The target is a bacterial pyridoxamine 5'-phosphate oxidase N-terminal domain-containing protein.

Target sequence: MTAKLKKEIFAYFKQTQPVYLATNDGNEPRVRPVTLIWFEEKFWIATGSSDAKVKQLFSNDNIEFCLPIKDDKNMGYIRGAGIAEIMEDLVTRTKIADNIEFIKHFWQDPSDPDFVLLHIDLQEIEYLPIGQMLATRMKI

Starting nanobody, numbered sequentially along its chain: DVQLVESGGGLVQPGGSLRLSCAASESISGIIALAWYRQGPGEQRELVAVIFSSGTTNYADSVKGRFTISRDNAKNMVYLLMSNLRPEDTAVYYCNRALKGPWGQGTQVTVSS

A model of the two together, with the target as the first chain:
Amino acid sequence: MTAKLKKEIFAYFKQTQPVYLATNDGNEPRVRPVTLIWFEEKFWIATGSSDAKVKQLFSNDNIEFCLPIKDDKNMGYIRGAGIAEIMEDLVTRTKIADNIEFIKHFWQDPSDPDFVLLHIDLQEIEYLPIGQMLATRMKI
Amino acid sequence: DVQLVESGGGLVQPGGSLRLSCAASESISGIIALAWYRQGPGEQRELVAVIFSSGTTNYADSVKGRFTISRDNAKNMVYLLMSNLRPEDTAVYYCNRALKGPWGQGTQVTVSS
Repeated sequence: MTAKLKKEIFAYFKQTQPVYLATNDGNEPRVRPVTLIWFEEKFWIATGSSDAKVKQLFSNDNIEFCLPIKDDKNMGYIRGAGIAEIMEDLVTRTKIADNIEFIKHFWQDPSDPDFVLLHIDLQEIEYLPIGQMLATRMKI
Repeated sequence: DVQLVESGGGLVQPGGSLRLSCAASESISGIIALAWYRQGPGEQRELVAVIFSSGTTNYADSVKGRFTISRDNAKNMVYLLMSNLRPEDTAVYYCNRALKGPWGQGTQVTVSS
């Protein structure tokens, strides 16, 4: 992936934004909206320990998110594929919770045992630029 | 980093019970989730049970109602209590923190038919 293309793609990521996250439930695909966190050049997802997607990750930690992108007339997308990992480091959990406002509405204490912080080890990106017909898939 | 060592396996008759133990080299109190997996002859490794630091548990459908996962943070131990064992439960059982390697040697459970 060229430096110019990487800069173009990564300009679409905000600190928080809704994306669609795909997980595996045996042979069944599952998808739901989540808040994707882009913070300190890493991707994170905050979720609860009882959530169905967390259960699914213990059987298969491969994930893909889809970020729709658009202008006034046309659409595209960015799909990120990789591995979800549980972040257990309290310093990191505290830093994320202190900087990402919605987290403290659900888990007031970053040491809350119900607070699951996922790091996304991004391995591939598929990019369909706005208004284009063909996507490019690249390894990270 | 954290080493996990499995023990407690053995030969048991159908309908019998065993308790597997997983000893950690470091404190498990900060580990969000710990799990038991198993691998039968010629099979892929599969999730059996997971326990979160919150106390939340999840089980594979094949073991629900028969197996109980627990953790004892004070002793740095994770347990799998297996009841009403069946020949299809025959496998090497592994303790791990998610699907992440490295895997230990495991402990063999054999349920005689």

Every structure you'll hear about is computed, and every verdict on binding is a prediction drawn from a modelled interface, with nothing measured.

## Serine 54 to leucine

I'd call serine 54 to leucine a predicted loser for binding, compared with the starting design, our first template. This CDR2 serine hydrogen bonds to target Ser49 and rests against target Pro113 and Asp114. Leucine is bulkier and has no hydroxyl, which may suit this polar loop region poorly, but the mutant yields no reliable bound structure to inspect.

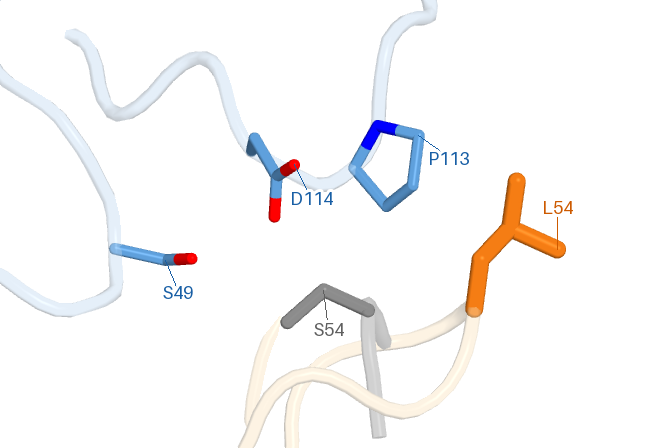
Serine 54 to leucine near target Ser49, Pro113 and Asp114, with the old side chain gray, the new one orange and target residues blue. In every panel, a dashed line is a polar contact in that particular model; the text follows the consensus of the predictions, so the two can differ.

## Positions 32 and 100

Next come isoleucine 32 to glutamine in CDR1 and lysine 100 to arginine in CDR3. Against the template, the computed outcome is strongly positive for binding.

Isoleucine touches target Ile86 and Glu88, with a backbone hydrogen bond to the latter. Glutamine keeps that bond, trades Ile86 for Val116, and hydrogen bonds to the target backbone at Pro113 and Phe115. Where lysine has no steady partner, arginine forms a salt bridge with target Asp61 and lies against target Ile83. Either replacement could contribute, and both enter the template.

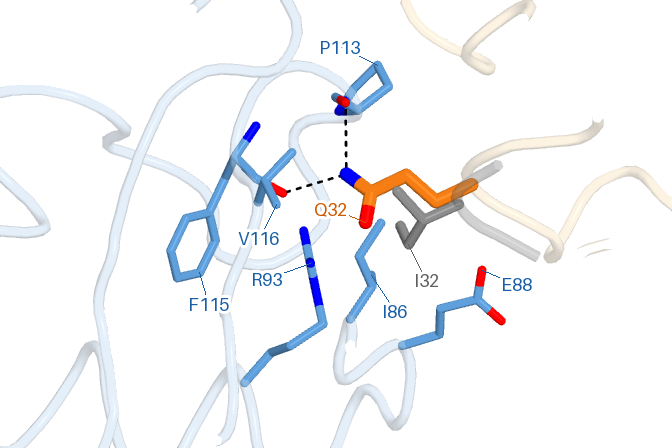
Isoleucine 32 to glutamine among target Ile86, Glu88, Pro113, Phe115 and Val116.

## Arginine 97 to phenylalanine

With arginine 97 to phenylalanine, predicted engagement of the target wanes sharply. This CDR3 arginine forms a salt bridge with target Glu88, which an uncharged ring cannot supply. That loss is a likely cause, though the mutant can't be placed on the target with confidence.

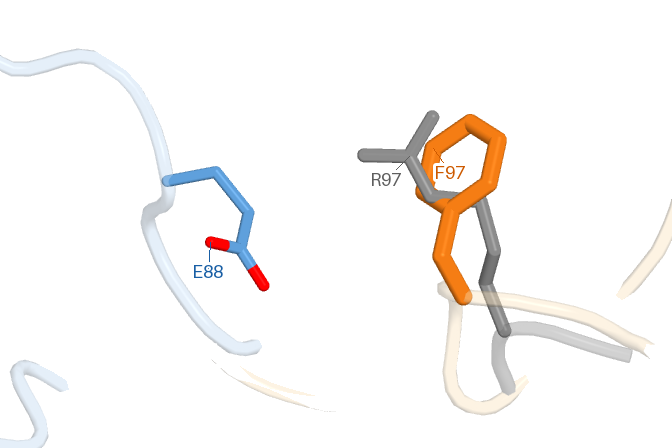
Arginine 97 to phenylalanine beside target Glu88.

## Position 54 revisited

The serine 54 to leucine mutant of our updated template is predicted to be a far weaker binder. Leucine still touches target Pro113 and Asp114, but the hydrogen bond to target Ser49 disappears, and binder Gln32 loses touch with target Val116. Both backgrounds suggest that a small polar side chain belongs here.

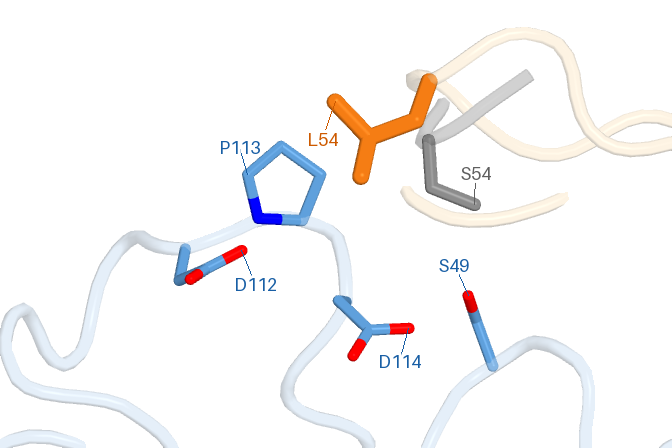
Serine 54 to leucine near target Ser49, Asp112, Pro113 and Asp114.

## Arginine 100 to asparagine

Arginine 100 to asparagine seems to diminish predicted affinity greatly. The shorter, neutral side chain only grazes target Asp61, giving up the salt bridge and the contact with target Ile83. Other contacts shift too: binder Ser54, for example, switches its hydrogen bond from target Ser49 to Asp114. I infer that position 100 needs reach as well as charge.

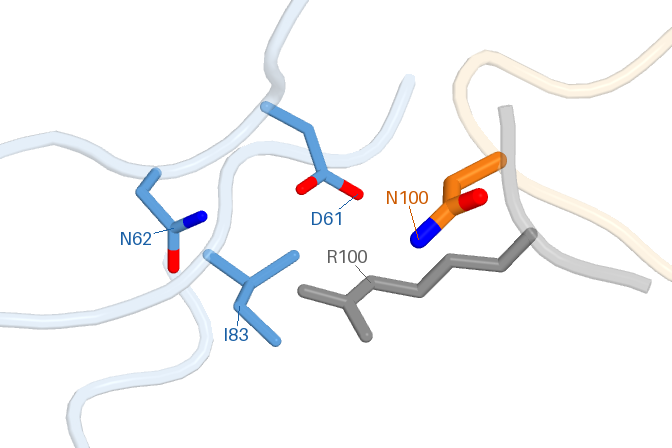
Arginine 100 to asparagine beside target Asp61, Asn62 and Ile83.

## Positions 32 and 52

Within the binder, glutamine 32 to tryptophan plus phenylalanine 52 to tyrosine greatly decreases computed affinity. In the template, Gln32 bonds to the target backbone, while Phe52 in CDR2 nestles against target Ser49, Val54 and Phe58. Both replacements add bulk and might disturb those fits, but no dependable complex emerges, and this pair alone can't apportion the blame.

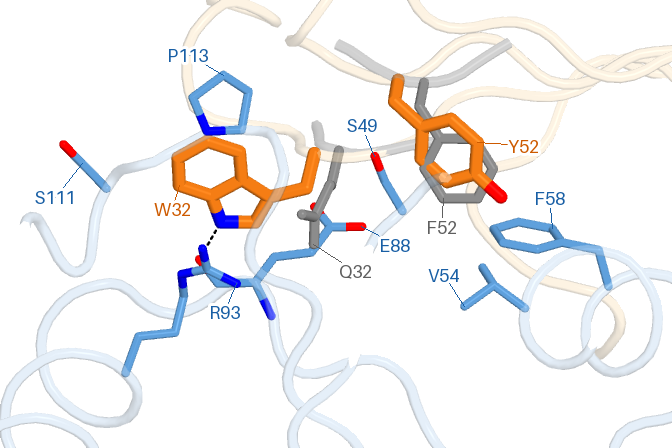
Glutamine 32 to tryptophan and phenylalanine 52 to tyrosine, with target Ser49, Val54, Phe58, Glu88 and Pro113.

## Positions 32 and 56

I'd call glutamine 32 to isoleucine with threonine 56 to isoleucine a loser for predicted binding. Position 32 regains target Ile86 but surrenders its hydrogen bonds to Pro113 and Phe115. Position 56, in CDR2, still touches target Ser50 but no longer bonds to Ser49. Lost polar contacts plausibly explain the decline, although we can't separate the two sites.

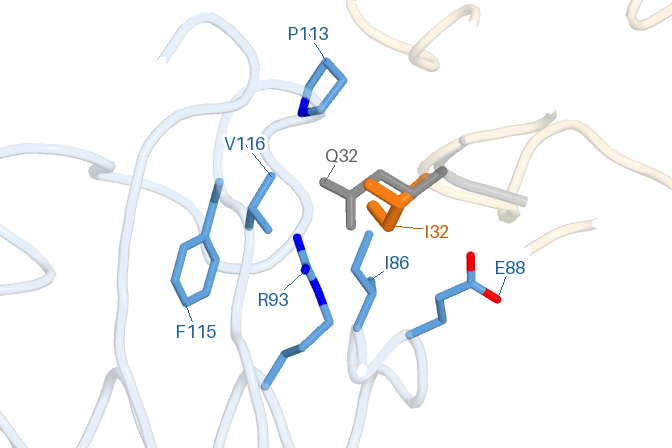
Glutamine 32 to isoleucine among target Ile86, Glu88, Pro113 and Phe115.

## Arginine 100 to tyrosine

For arginine 100 to tyrosine, the computed outcome against the template is strongly negative for binding. Tyrosine is long, but it can't reproduce arginine's salt bridge with target Asp61. Size alone appears insufficient, though the mutant's bound position is too uncertain to describe.

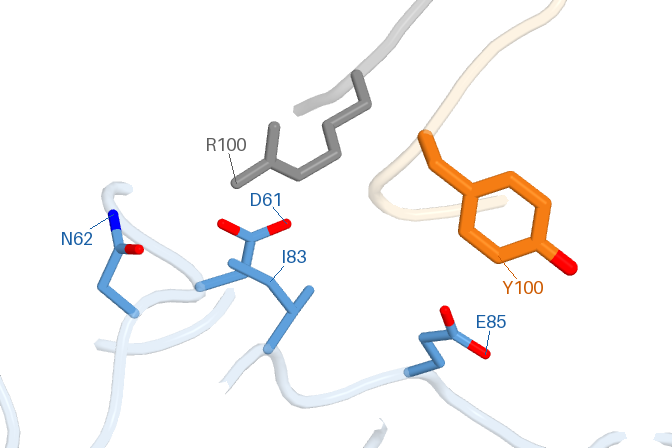
Arginine 100 to tyrosine near target Asp61, Asn62, Ile83 and Glu85.

## Arginine 100 to leucine

With arginine 100 to leucine, modelled engagement falls steeply, again without a trustworthy complex. Leucine might suit target Ile83, but it offers target Asp61 no charge. Since the original lysine makes no steady contact either, I suspect arginine's broad, charged guanidinium group is what fits here.

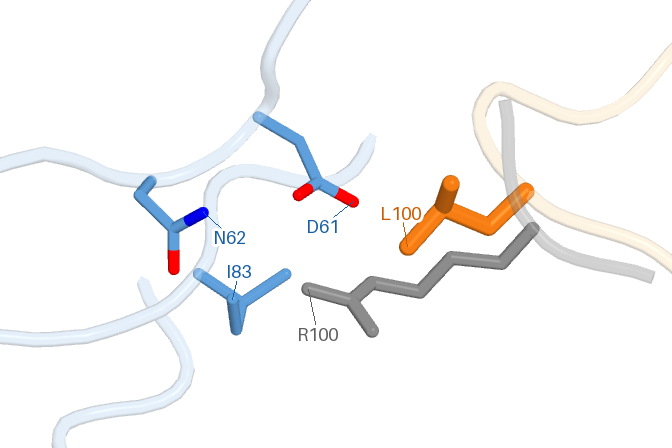
Arginine 100 to leucine beside target Asp61, Asn62 and Ile83.

## Leucine 99 to isoleucine

The leucine 99 to isoleucine mutant is predicted to bind more strongly than the template. In the template this CDR3 leucine touches target Asn60, whereas isoleucine meets target Ser59 and Asp61. The two are equal in size, so branching nearer the backbone may simply fit this surface better. Ile99 joins the template.

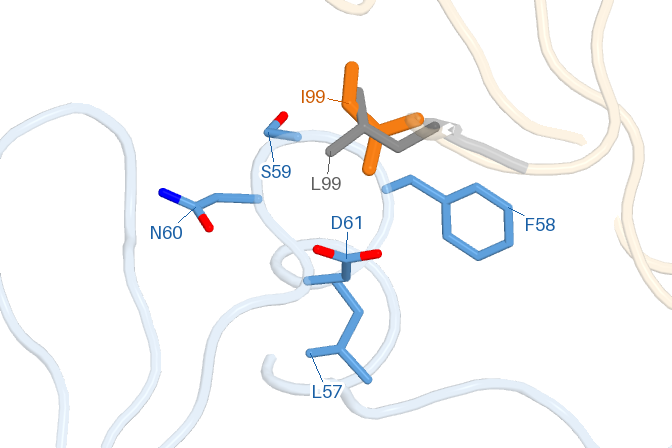
Leucine 99 to isoleucine alongside target Phe58, Ser59, Asn60 and Asp61.

## Phenylalanine 52 to tyrosine

Phenylalanine 52 to tyrosine, now alone, seems to cut predicted affinity severely. The ring keeps its target neighbours, Ser49, Val54 and Phe58, but binder Thr56 loses its hydrogen bond to target Ser49. Those contacts hardly explain so large a drop. Perhaps the added hydroxyl is difficult to accommodate against a largely hydrophobic patch.

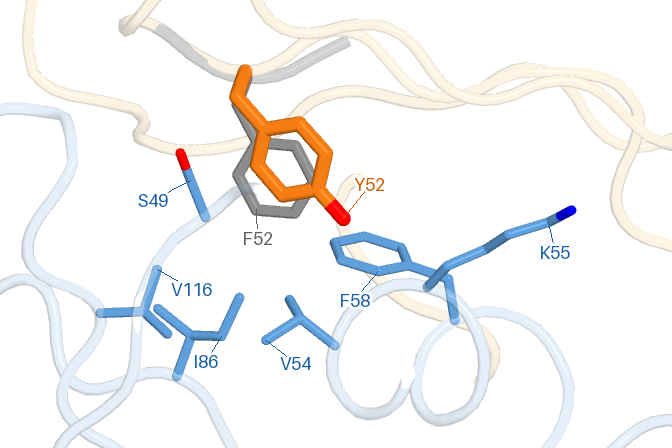
Phenylalanine 52 to tyrosine among target Ser49, Val54, Phe58, Ile86 and Val116.

## Alanine 33 to methionine

Within CDR1, alanine 33 to methionine greatly decreases the binder's expected affinity. Alanine sits against target Phe58, and methionine keeps that contact while reaching target Ile86. However, binder Gln32 loses its backbone bond to target Glu88, and binder Ser54 and Thr56 lose their bonds to target Ser49, with the serine turning to Asp114. The extra bulk probably nudges the surrounding loops out of place.

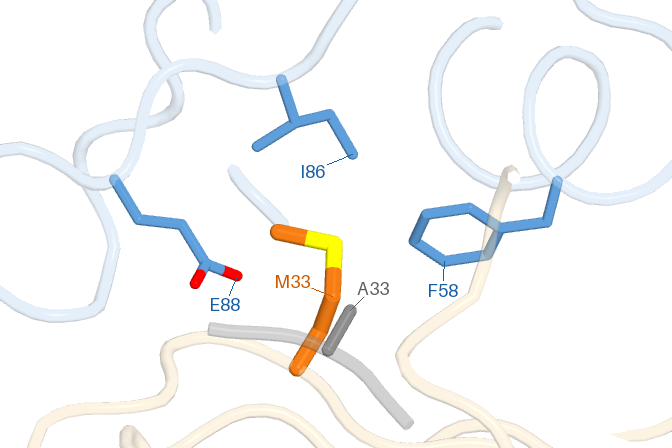
Alanine 33 to methionine near target Phe58, Ile86 and Glu88.

## Asparagine 58 to aspartate

I'd call asparagine 58 to aspartate neutral for predicted binding. Either CDR2 side chain leans on target Lys55, and the new negative charge produces no salt bridge. Binder Lys64 is no longer close to the like charge of that lysine, while binder Thr56 loses its bond to target Ser49. These effects may cancel, and the template stays as it is.

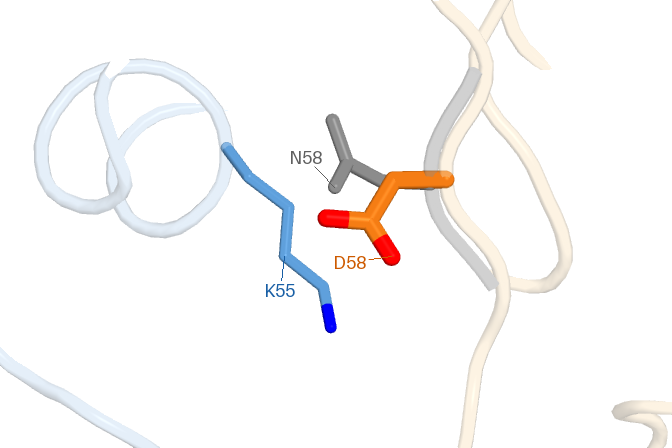
Asparagine 58 to aspartate beside target Lys55.

## Asparagine 58 to histidine

For asparagine 58 to histidine, the computed outcome is positive for binding. Histidine retains the contact with target Lys55, adds target Ser50, and hydrogen bonds to the backbone of target Ser49. The binder's own Asp61, in the framework, gains a salt bridge with Lys55, and binder Ser54 moves its bond from target Ser49 to Asp114. A ring that offers both surface and hydrogen bonding appears to suit this polar edge, and we carry His58 forward.

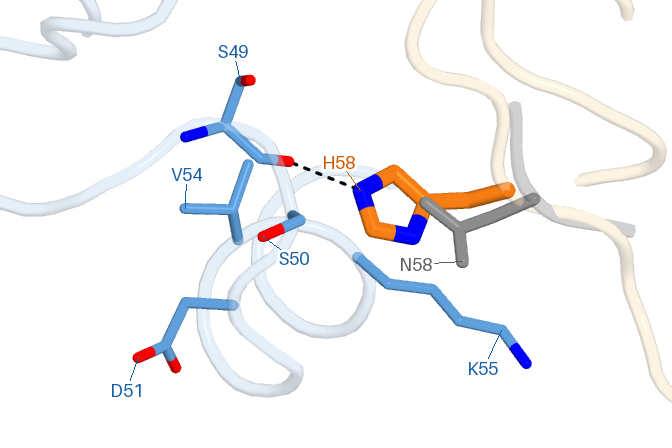
Asparagine 58 to histidine among target Ser49, Ser50, Asp51, Val54 and Lys55.

## Positions 50 and 52

With valine 50 to leucine and phenylalanine 52 to methionine, predicted engagement persists about unchanged. In CDR2, position 50 keeps target Phe58 and gains target Val54, while position 52 keeps target Ser49 and Val54 but loses Phe58. Elsewhere, binder Gln32 gains hydrophobic neighbours and binder Asp61 loses its salt bridge. The larger leucine may compensate for the missing ring, but neither replacement is kept.

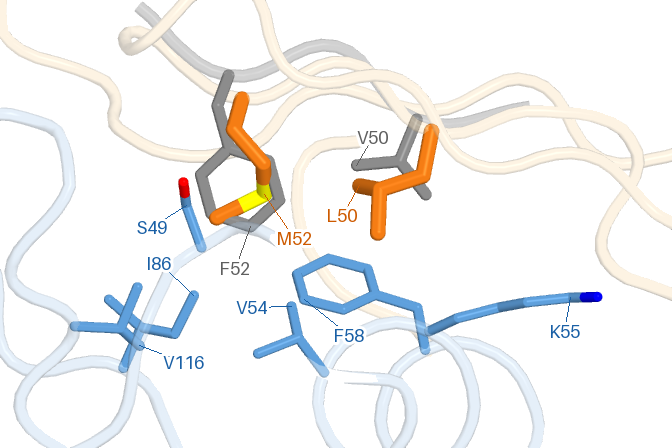
Valine 50 to leucine and phenylalanine 52 to methionine, with target Ser49, Val54 and Phe58.

## Positions 59 and 97

The mutant with tyrosine 59 to proline and arginine 97 to asparagine is a far weaker predicted binder than the template. Position 59, in CDR2, retains its backbone hydrogen bond to target Lys55. Asn97 loses the salt bridge with target Glu88 and finds no lasting partner. The earlier phenylalanine result points toward that bridge, although proline could also contribute.

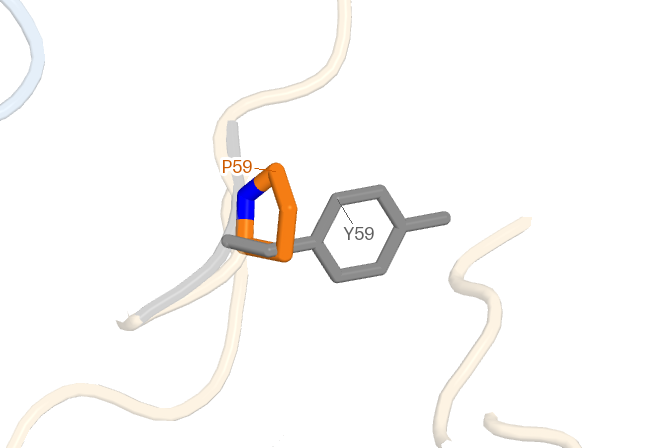
Tyrosine 59 to proline, with no target residue near enough to be drawn.

## What this target wants

The best design carries Gln32, His58, Ile99 and Arg100. Its modelled interface is confident, and it is predicted to bind far better than the start.

Final sequence: DVQLVESGGGLVQPGGSLRLSCAASESISGIQALAWYRQGPGEQRELVAVIFSSGTTHYADSVKGRFTISRDNAKNMVYLLMSNLRPEDTAVYYCNRAIRGPWGQGTQVTVSS

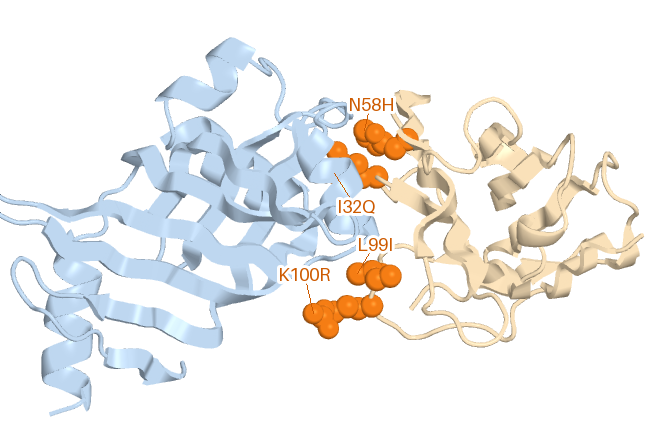
The whole final complex, with the target pale blue, the binder pale orange and side chains that differ from the start as orange spheres.

The predictions favor a snug hydrophobic centre around target Phe58, supplied by binder Ala33, Tyr37, Leu47, Val50 and Phe52. Position 33 does better small and position 52 nonpolar, with methionine tolerated alongside Leu50. Around that centre, they favor binder arginines at 97 and 100, paired with target Glu88 and Asp61, and the branched isoleucine at 99.

Toward the target's loops, they favor hydrogen bonding side chains on the binder: serine at 54, histidine at 58 and, on evidence from paired replacements only, glutamine at 32 and threonine at 56. They argue against removing either arginine, crowding position 33, adding a hydroxyl at 52, or trading those polar contacts for hydrophobic bulk.